Mutating a minibinder against a RING-type E3 ubiquitin transferase

The target was a RING-type E3 ubiquitin transferase from Emiliania huxleyi, possibly just one domain of it.

Target sequence: MGNASSTTDEPGNRSRSPQAARLQAREVTPLELLLLREFVEQHLQQSRDGASAGEIEQRTAAWTVTDVGKLPEELRTCCVCLEDVCAGQPVRTLPCLHTFHAQCAEEWLKKKKTCPLCQFDIVDGADGGSSSQEA

Starting minibinder: PSLFKMLIMRASSLIKELKRKSSKATGWIDRVDRMAKRIAREFHNDEDEDAIKMLKRMVTILEGVLESLQ

Folding the sequences together gives this model.
Amino acid sequence: MGNASSTTDEPGNRSRSPQAARLQAREVTPLELLLLREFVEQHLQQSRDGASAGEIEQRTAAWTVTDVGKLPEELRTCCVCLEDVCAGQPVRTLPCLHTFHAQCAEEWLKKKKTCPLCQFDIVDGADGGSSSQEA
Amino acid sequence: PSLFKMLIMRASSLIKELKRKSSKATGWIDRVDRMAKRIAREFHNDEDEDAIKMLKRMVTILEGVLESLQ
Repeated sequence: MGNASSTTDEPGNRSRSPQAARLQAREVTPLELLLLREFVEQHLQQSRDGASAGEIEQRTAAWTVTDVGKLPEELRTCCVCLEDVCAGQPVRTLPCLHTFHAQCAEEWLKKKKTCPLCQFDIVDGADGGSSSQEA
Repeated sequence: PSLFKMLIMRASSLIKELKRKSSKATGWIDRVDRMAKRIAREFHNDEDEDAIKMLKRMVTILEGVLESLQ
């Protein structure tokens, strides 16, 4: 059990139930309500289950944009901060080929190991694991 | 050669250079390599616009990554 279980987003303290958020039908039993609470807490914990610095370094590519005019338009804006990518700024590209300012990607991935745009999991995702999402 | 074949060849060349020159992002490089090989295996012509778009993005990024190692 790693130290990551003991910090903000207090990891490891909560039970797990993946299905509770699917449906809020007409009447919710006490068990369904408990399962929904566990699902919400699980979802928040997944937001905190980020990638380690080593995983980010190995599973994403850092580079510096030297000429924005050569970038395809879809690479010219960071969706985390909603600001344009400027020449000289460091960026990170995830395995799904989505690209963000390096600091934005690092801050996001430390909290959630999935791509902000398509939810590709940089830690556990297979090469084809995001086929149901835009890549 | 077709645009598809040119993009695959370019991506393959860039990946080969990155594997030689970079000790960082090794997992990323390997996954992009597998992605390029899967695209090459599953698509054979210029008619798949999504494959071409993905390859163009891949090449642009690979070029940027390699340039940043210089």

All structures and binding outcomes described here were computed, and none was measured.

Step 1. Mutating binder Trp28 to Phe left the prediction about level with the starting design, which remained the running best. At the beginning of the binder's second helix, Trp28 lay against target Arg59, Thr60, Ala61, Thr93, Leu94 and Pro95, and hydrogen-bonded to the backbone of Thr93 and Leu94. Phe gave up that bonding but covered the same surface and kept a backbone hydrogen bond with target Gln58. The aromatic ring's fit therefore seemed to matter more than the indole NH.

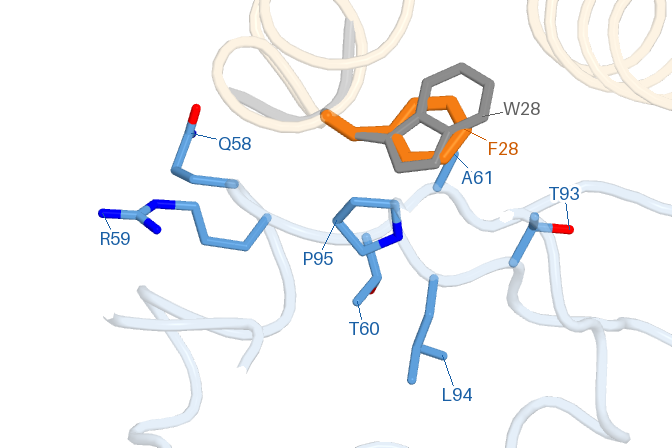
Binder Trp28 to Phe beside target Gln58 to Ala61 and Thr93 to Pro95, with the old side chain gray, the new one orange and the target's residues blue. Each close-up shows one of several predicted models, with close polar atoms joined by dashes; the text counts only contacts that most of the models share.

Step 2. With Gly27 to Thr and Trp28 to Met together, the binder scored far below the running best. Gly27 had shared a backbone hydrogen bond with target Gln58, but the variant could not be placed reliably, so its contacts were unknown. Flexible Met may have been a poor substitute for a flat ring, although Thr27 could also have contributed.

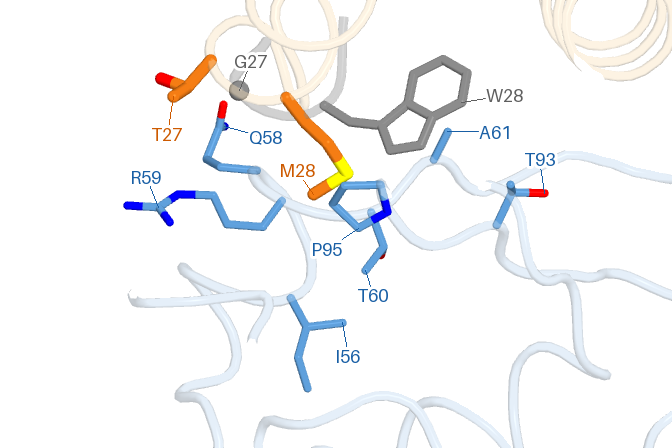
Gly27 to Thr and Trp28 to Met, laid onto the earlier pose near target Gln58, Arg59, Thr93 and Pro95.

Step 3. Arg57 to Leu and Thr60 to Asp, both in the binder's third helix, came out behind in the prediction. Arg57 had formed a salt bridge with target Glu74 and rested against Leu75 and Leu97, whereas Leu reached only Pro72 and Leu97. Binder position 60 traded its contact with target Pro72 for one with Lys70. Either the lost salt bridge or a new charge beside the nonpolar proline could have been responsible.

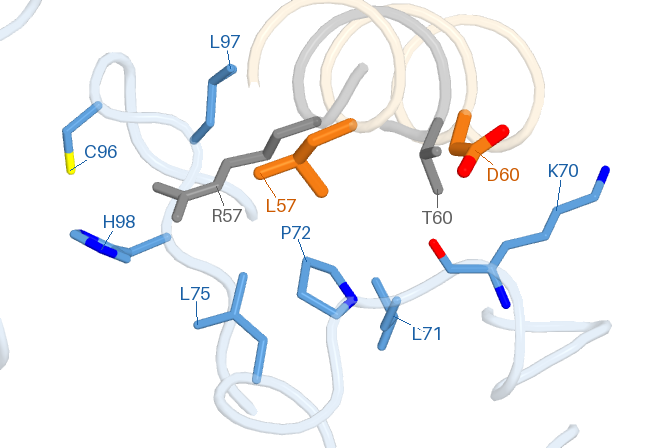
Arg57 to Leu and Thr60 to Asp, with target Lys70, Pro72, Leu75 and Leu97.

Step 4. The single mutation Ala25 to Gly scored far below the running best. In the loop leading into the second helix, Ala25 had touched target Ala61 and made a backbone hydrogen bond with target Glu57. The variant had no dependable binding position. Removing the methyl group probably cost that small contact and loosened a loop that needed to lie against the target's backbone.

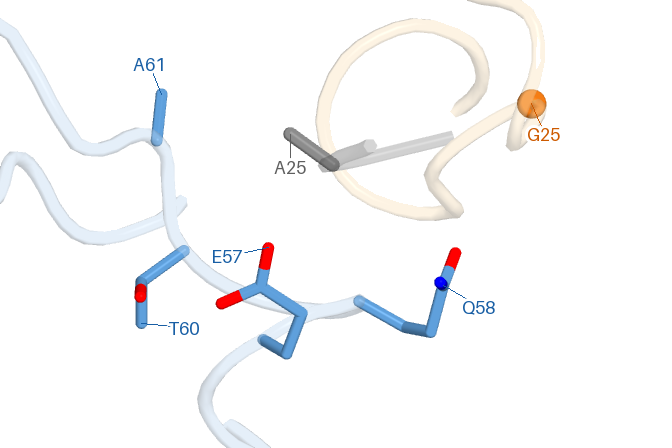
Ala25 to Gly, laid onto the earlier pose near target Glu57, Gln58 and Ala61.

Step 5. Ala25 to Val also finished behind in the prediction, though less severely. Val still touched target Ala61, but the backbone hydrogen bond with target Glu57 disappeared, as did a hydrogen bond from neighboring binder Thr26 to target Gln58. The branched side chain may have nudged the loop out of register. Of the sizes tried here, Ala appeared to fit best.

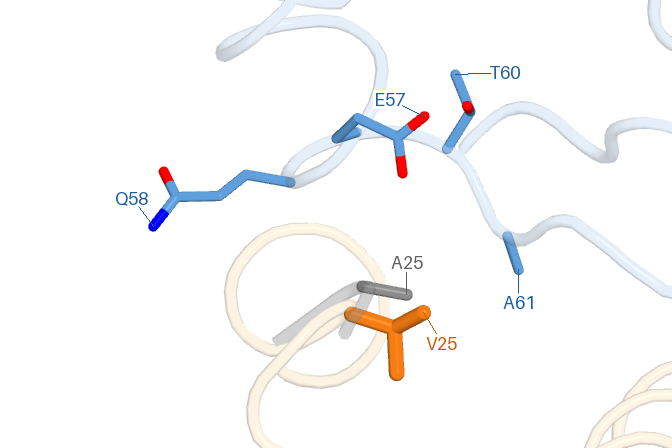
Ala25 to Val, with target Glu57, Gln58, Thr60 and Ala61.

Step 6. Gly27 to Ile scored above the starting design and became the running best. Gly had offered only its backbone hydrogen bond with target Gln58. Ile kept that bond and added a side chain that lay against target Gln58 and Arg59. Both residues have stretches of hydrocarbon beneath their polar tips, and covering these plausibly explained the gain.

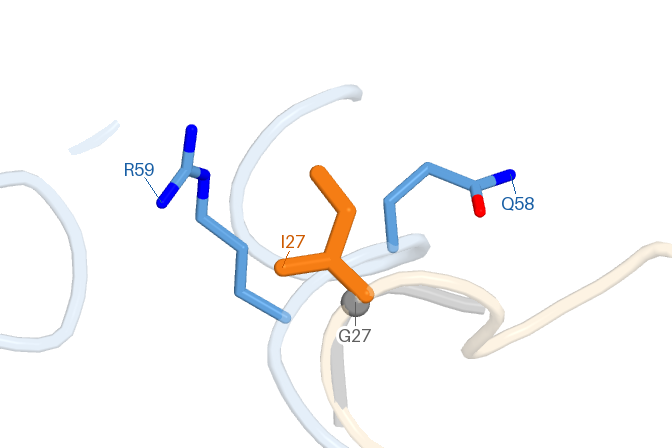
Gly27 to Ile beside target Gln58 and Arg59, with the old binder laid onto the new pose.

Step 7. Pairing Met35 to Leu with Met58 to Glu put the design far behind in the prediction. The two methionines, on the binder's second and third helices, had both pressed against target Leu97. No trustworthy arrangement emerged for the variant. A carboxylate next to that leucine was the more obvious chemical mismatch, but the change in shape at binder position 35 could not be excused.

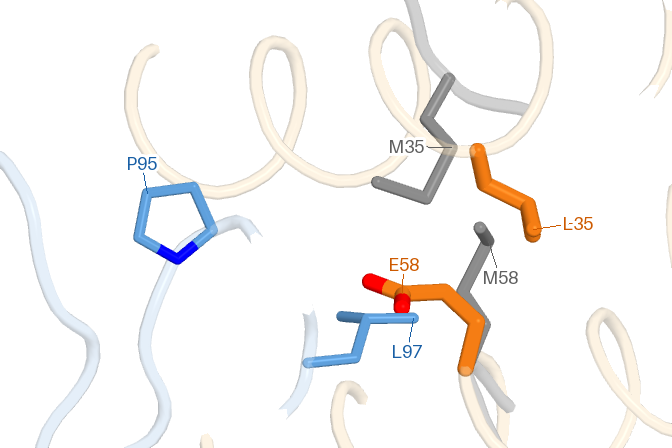
Met35 to Leu and Met58 to Glu, laid onto the earlier pose near target Pro95 and Leu97.

Step 8. Arg38 to Glu and Ser68 to Leu together scored far below the running best. Binder Arg38 had made no consistent contact with the target. Ser68, near the end of the third helix, had touched target Trp63 and hydrogen-bonded to the backbone of Thr64. Leu cannot make that side-chain bond, and the charge reversal may have disturbed the binder itself, but the predicted complex was too uncertain to tell.

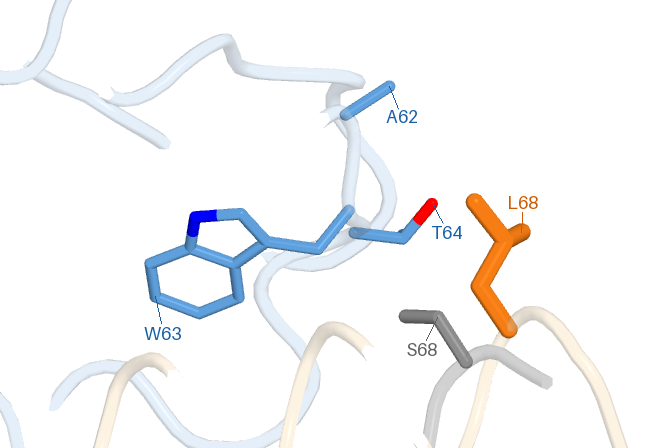
Ser68 to Leu, with target Ala62, Trp63 and Thr64.

Step 9. Next came Trp28 to Ser with Arg38 to Gln, which landed far behind in the prediction. The variant did not settle convincingly on the target. Ser is much too small to cover the surface between target Arg59 and Pro95 as Trp had. With binder Arg38 making no lasting contact, the missing ring was the likelier cause.

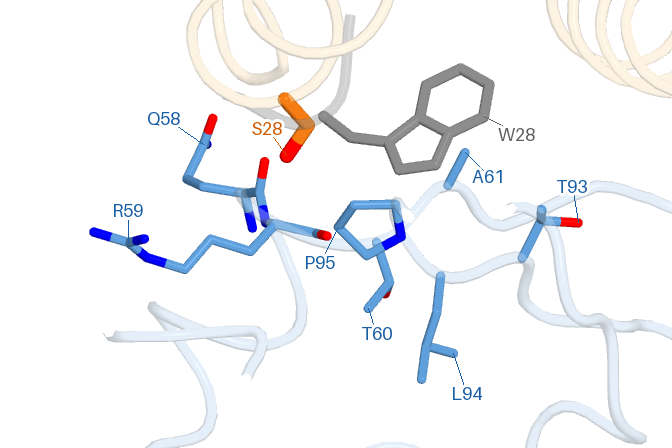
Trp28 to Ser, laid onto the earlier pose near target Arg59, Ala61, Thr93 and Pro95.

Step 10. The combination of Ile27 to Met and Val32 to Glu scored far below the running best. Binder Ile27 had covered target Gln58 and Arg59, while Val32, further along the second helix, had only grazed target Leu97. The variant's placement was unreliable. Glu may have brought an unwelcome charge to the edge of a nonpolar patch, or Met may have fitted less snugly than Ile.

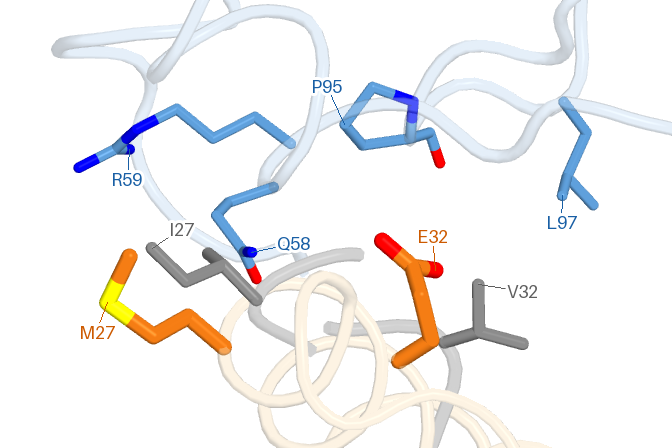
Ile27 to Met and Val32 to Glu, laid onto the earlier pose near target Gln58, Arg59 and Leu97.

Step 11. Lys24 to Ile with Arg57 to Leu scored about even with the running best, which stayed in place. Binder loop residue 24 lost its salt bridge with target Glu57 but still touched it. Binder position 57 lost its salt bridge with target Glu74, and Leu sat against Pro72, Leu75 and Leu97. Nonpolar contact seemed able to replace these charge pairs. That cast suspicion on Asp60 in step 3, though the two variants differed elsewhere too.

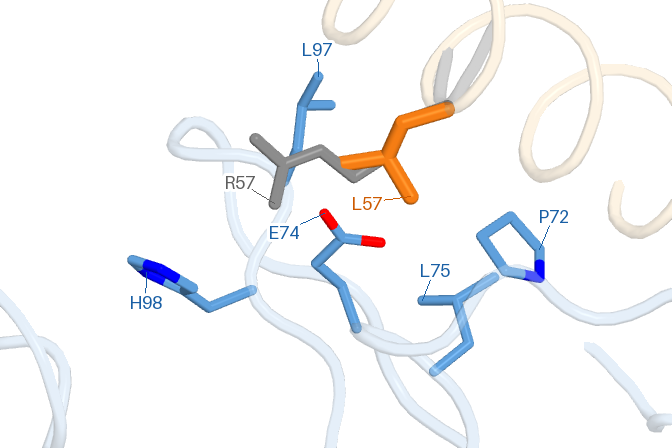
Arg57 to Leu, with target Pro72, Glu74, Leu75 and Leu97.

Step 12. Mutating Val65 to Asp and Glu67 to Gly left the binder far behind in the prediction. In the third helix, Val65 had nestled against target Ala61 and Trp63, and Glu67 had merely brushed target Thr66. No credible binding position was found. Asp would be costly to bury against that nonpolar surface, and Gly tends to weaken helices, so either could have done the damage.

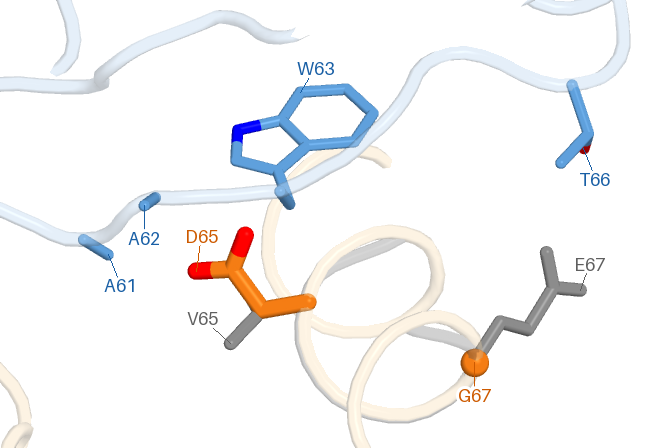
Val65 to Asp and Glu67 to Gly, laid onto the earlier pose near target Ala61, Trp63 and Thr66.

Step 13. Trp28 to Thr, accompanied by Arg38 to Asn, scored far below the running best. Again the complex was too uncertain to read. Thr, like Ser, lacks the reach to span the target surface from Arg59 to Pro95. Only Phe had held up in place of Trp, suggesting a need for an aromatic ring, although every nonaromatic replacement had come with a second mutation.

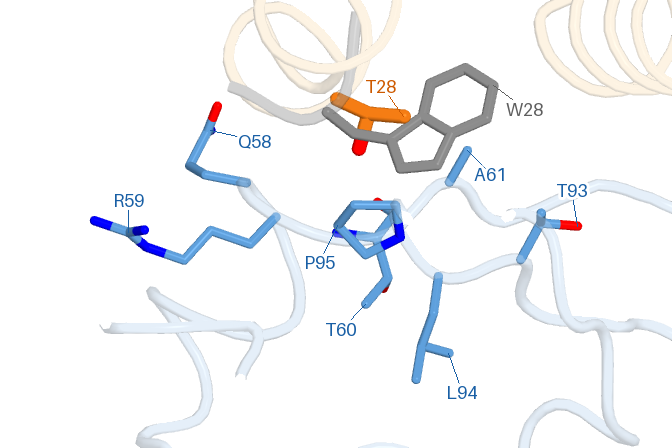
Trp28 to Thr, laid onto the earlier pose near target Arg59, Ala61, Thr93 and Pro95.

Step 14. Arg31 to Trp and Arg34 to Tyr, both on the second helix, came out far behind in the prediction. In the running best, Arg31 touched target Pro95, hydrogen-bonded to the backbone of Gly125 and formed a salt bridge with Asp127, while binder Arg34 had no persistent contact. The variant had no well-defined position on the target. The bulky rings may have crowded this edge of the interface, but their effects could not be separated.

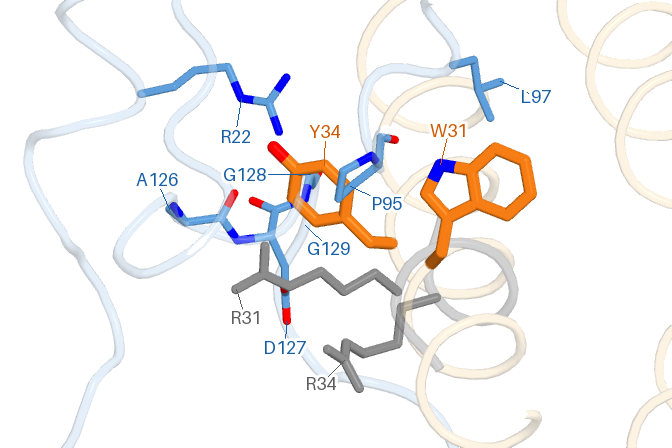
Arg31 to Trp and Arg34 to Tyr, laid onto the earlier pose near target Pro95, Ala126 and Asp127.

Step 15. Trimming Ile61 to Val made little difference to the prediction, and the running best kept Ile. From the third helix, Ile61 reached target Trp63, Leu75, Thr93 and Leu97. Val, one carbon shorter, retained only Trp63 and Thr93. The site apparently tolerated a smaller branched hydrophobic residue, perhaps because other binder side chains still covered the leucines.

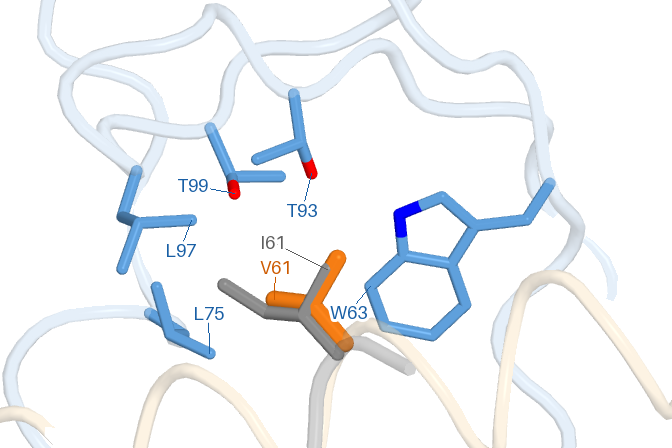
Ile61 to Val, with target Trp63, Leu75, Thr93 and Leu97.

Step 16. Arg31 to Asn together with Thr60 to Val scored above the running best, and both mutations were carried forward. Asn31 gave up the arginine's contacts with target Pro95, Gly125 and Asp127 and touched Ala126 instead. Binder Val60 lay against target Pro72, as Thr had. Replacing a hydroxyl with a methyl plausibly suited the proline ring, but the contacts alone did not explain the gain, and neither mutation was tested separately.

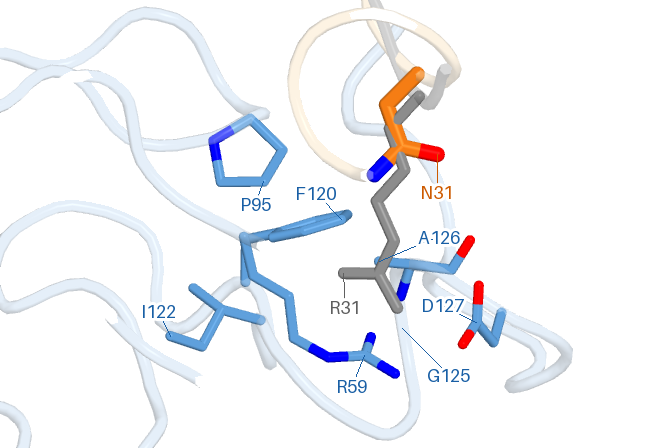
Arg31 to Asn, with target Pro95, Gly125, Ala126 and Asp127.

Step 17. On its own, Met58 to Phe fell far behind the new running best in the prediction. Phe touched target Leu97 just as Met had, so the contacts gave no explanation. A rigid ring may have fitted poorly where a slender, flexible chain could adapt. Being hydrophobic was evidently not enough at this position.

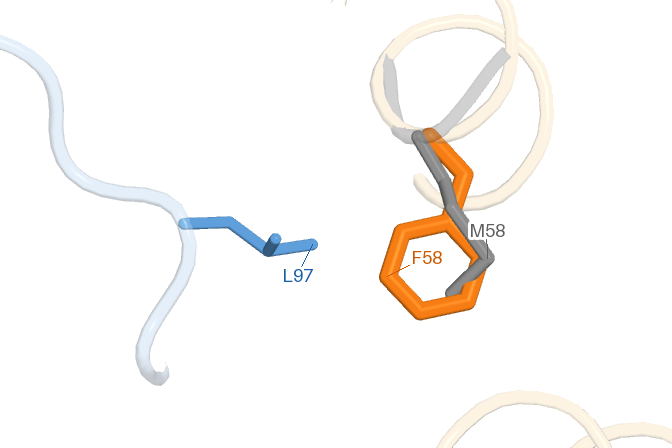
Met58 to Phe, with target Leu97.

Step 18. Val32 to Ala and Arg34 to Leu scored about the same as the running best and were not kept. Binder Val32 had lightly touched target Leu97, and Arg34 had skimmed target Ala126. Neither replacement made a lasting contact, and binder Val65 lost touch with target Ala61. Both mutated positions seemed peripheral enough to absorb these changes.

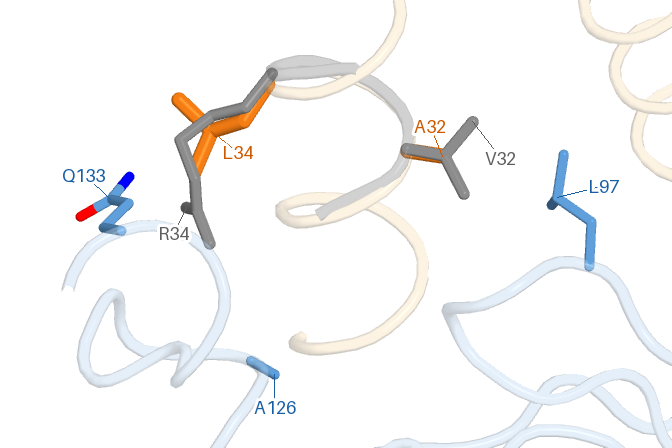
Val32 to Ala and Arg34 to Leu, with target Leu97, Ala126 and Gln133.

The best design overall came from step 16 and carried Gly27 to Ile, Arg31 to Asn and Thr60 to Val. It scored above the starting design, with a confidently predicted interface.

Final minibinder: PSLFKMLIMRASSLIKELKRKSSKATIWIDNVDRMAKRIAREFHNDEDEDAIKMLKRMVVILEGVLESLQ

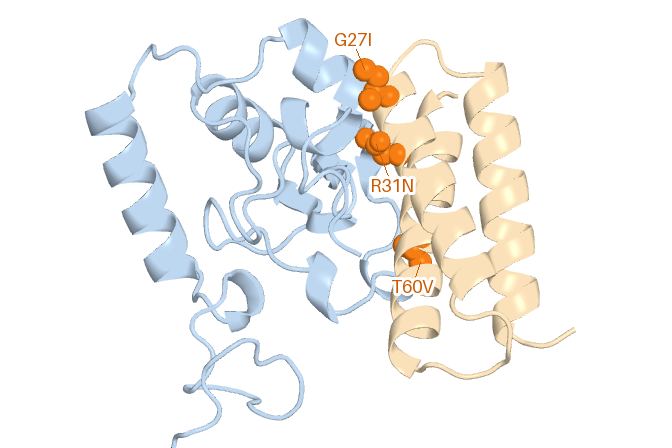
The whole final complex, with the target pale blue, the binder pale orange and the side chains that differ from the start as orange spheres.

The predictions favored a binder whose residues 25 to 28 hydrogen-bonded along the backbone of target Glu57 and Gln58. That stretch did best with Ala at 25, Ile at 27 to cover target Gln58 and Arg59, and Trp or Phe at 28 to lie between target Arg59 and Pro95.

They also favored nonpolar cover for the neighboring target surface: binder Met35 and Met58 against Leu97, Ile or Val at 61 against Trp63 and Thr93, Val65 against Trp63, and Val60 against Pro72. Val60 arrived together with Asn31, so the two shared the credit. Binder Ser68 added a hydrogen bond to the backbone of target Thr64, while the salt bridges from binder positions 24, 31 and 57 appeared dispensable.

The clearest things to avoid in the predictions were Gly or Val at binder position 25 and Phe at 58. Paired mutations also argued, less directly, against a nonaromatic residue at 28, acidic residues at 32, 58, 60 or 65, bulky rings at 31 and 34, and Leu at 68.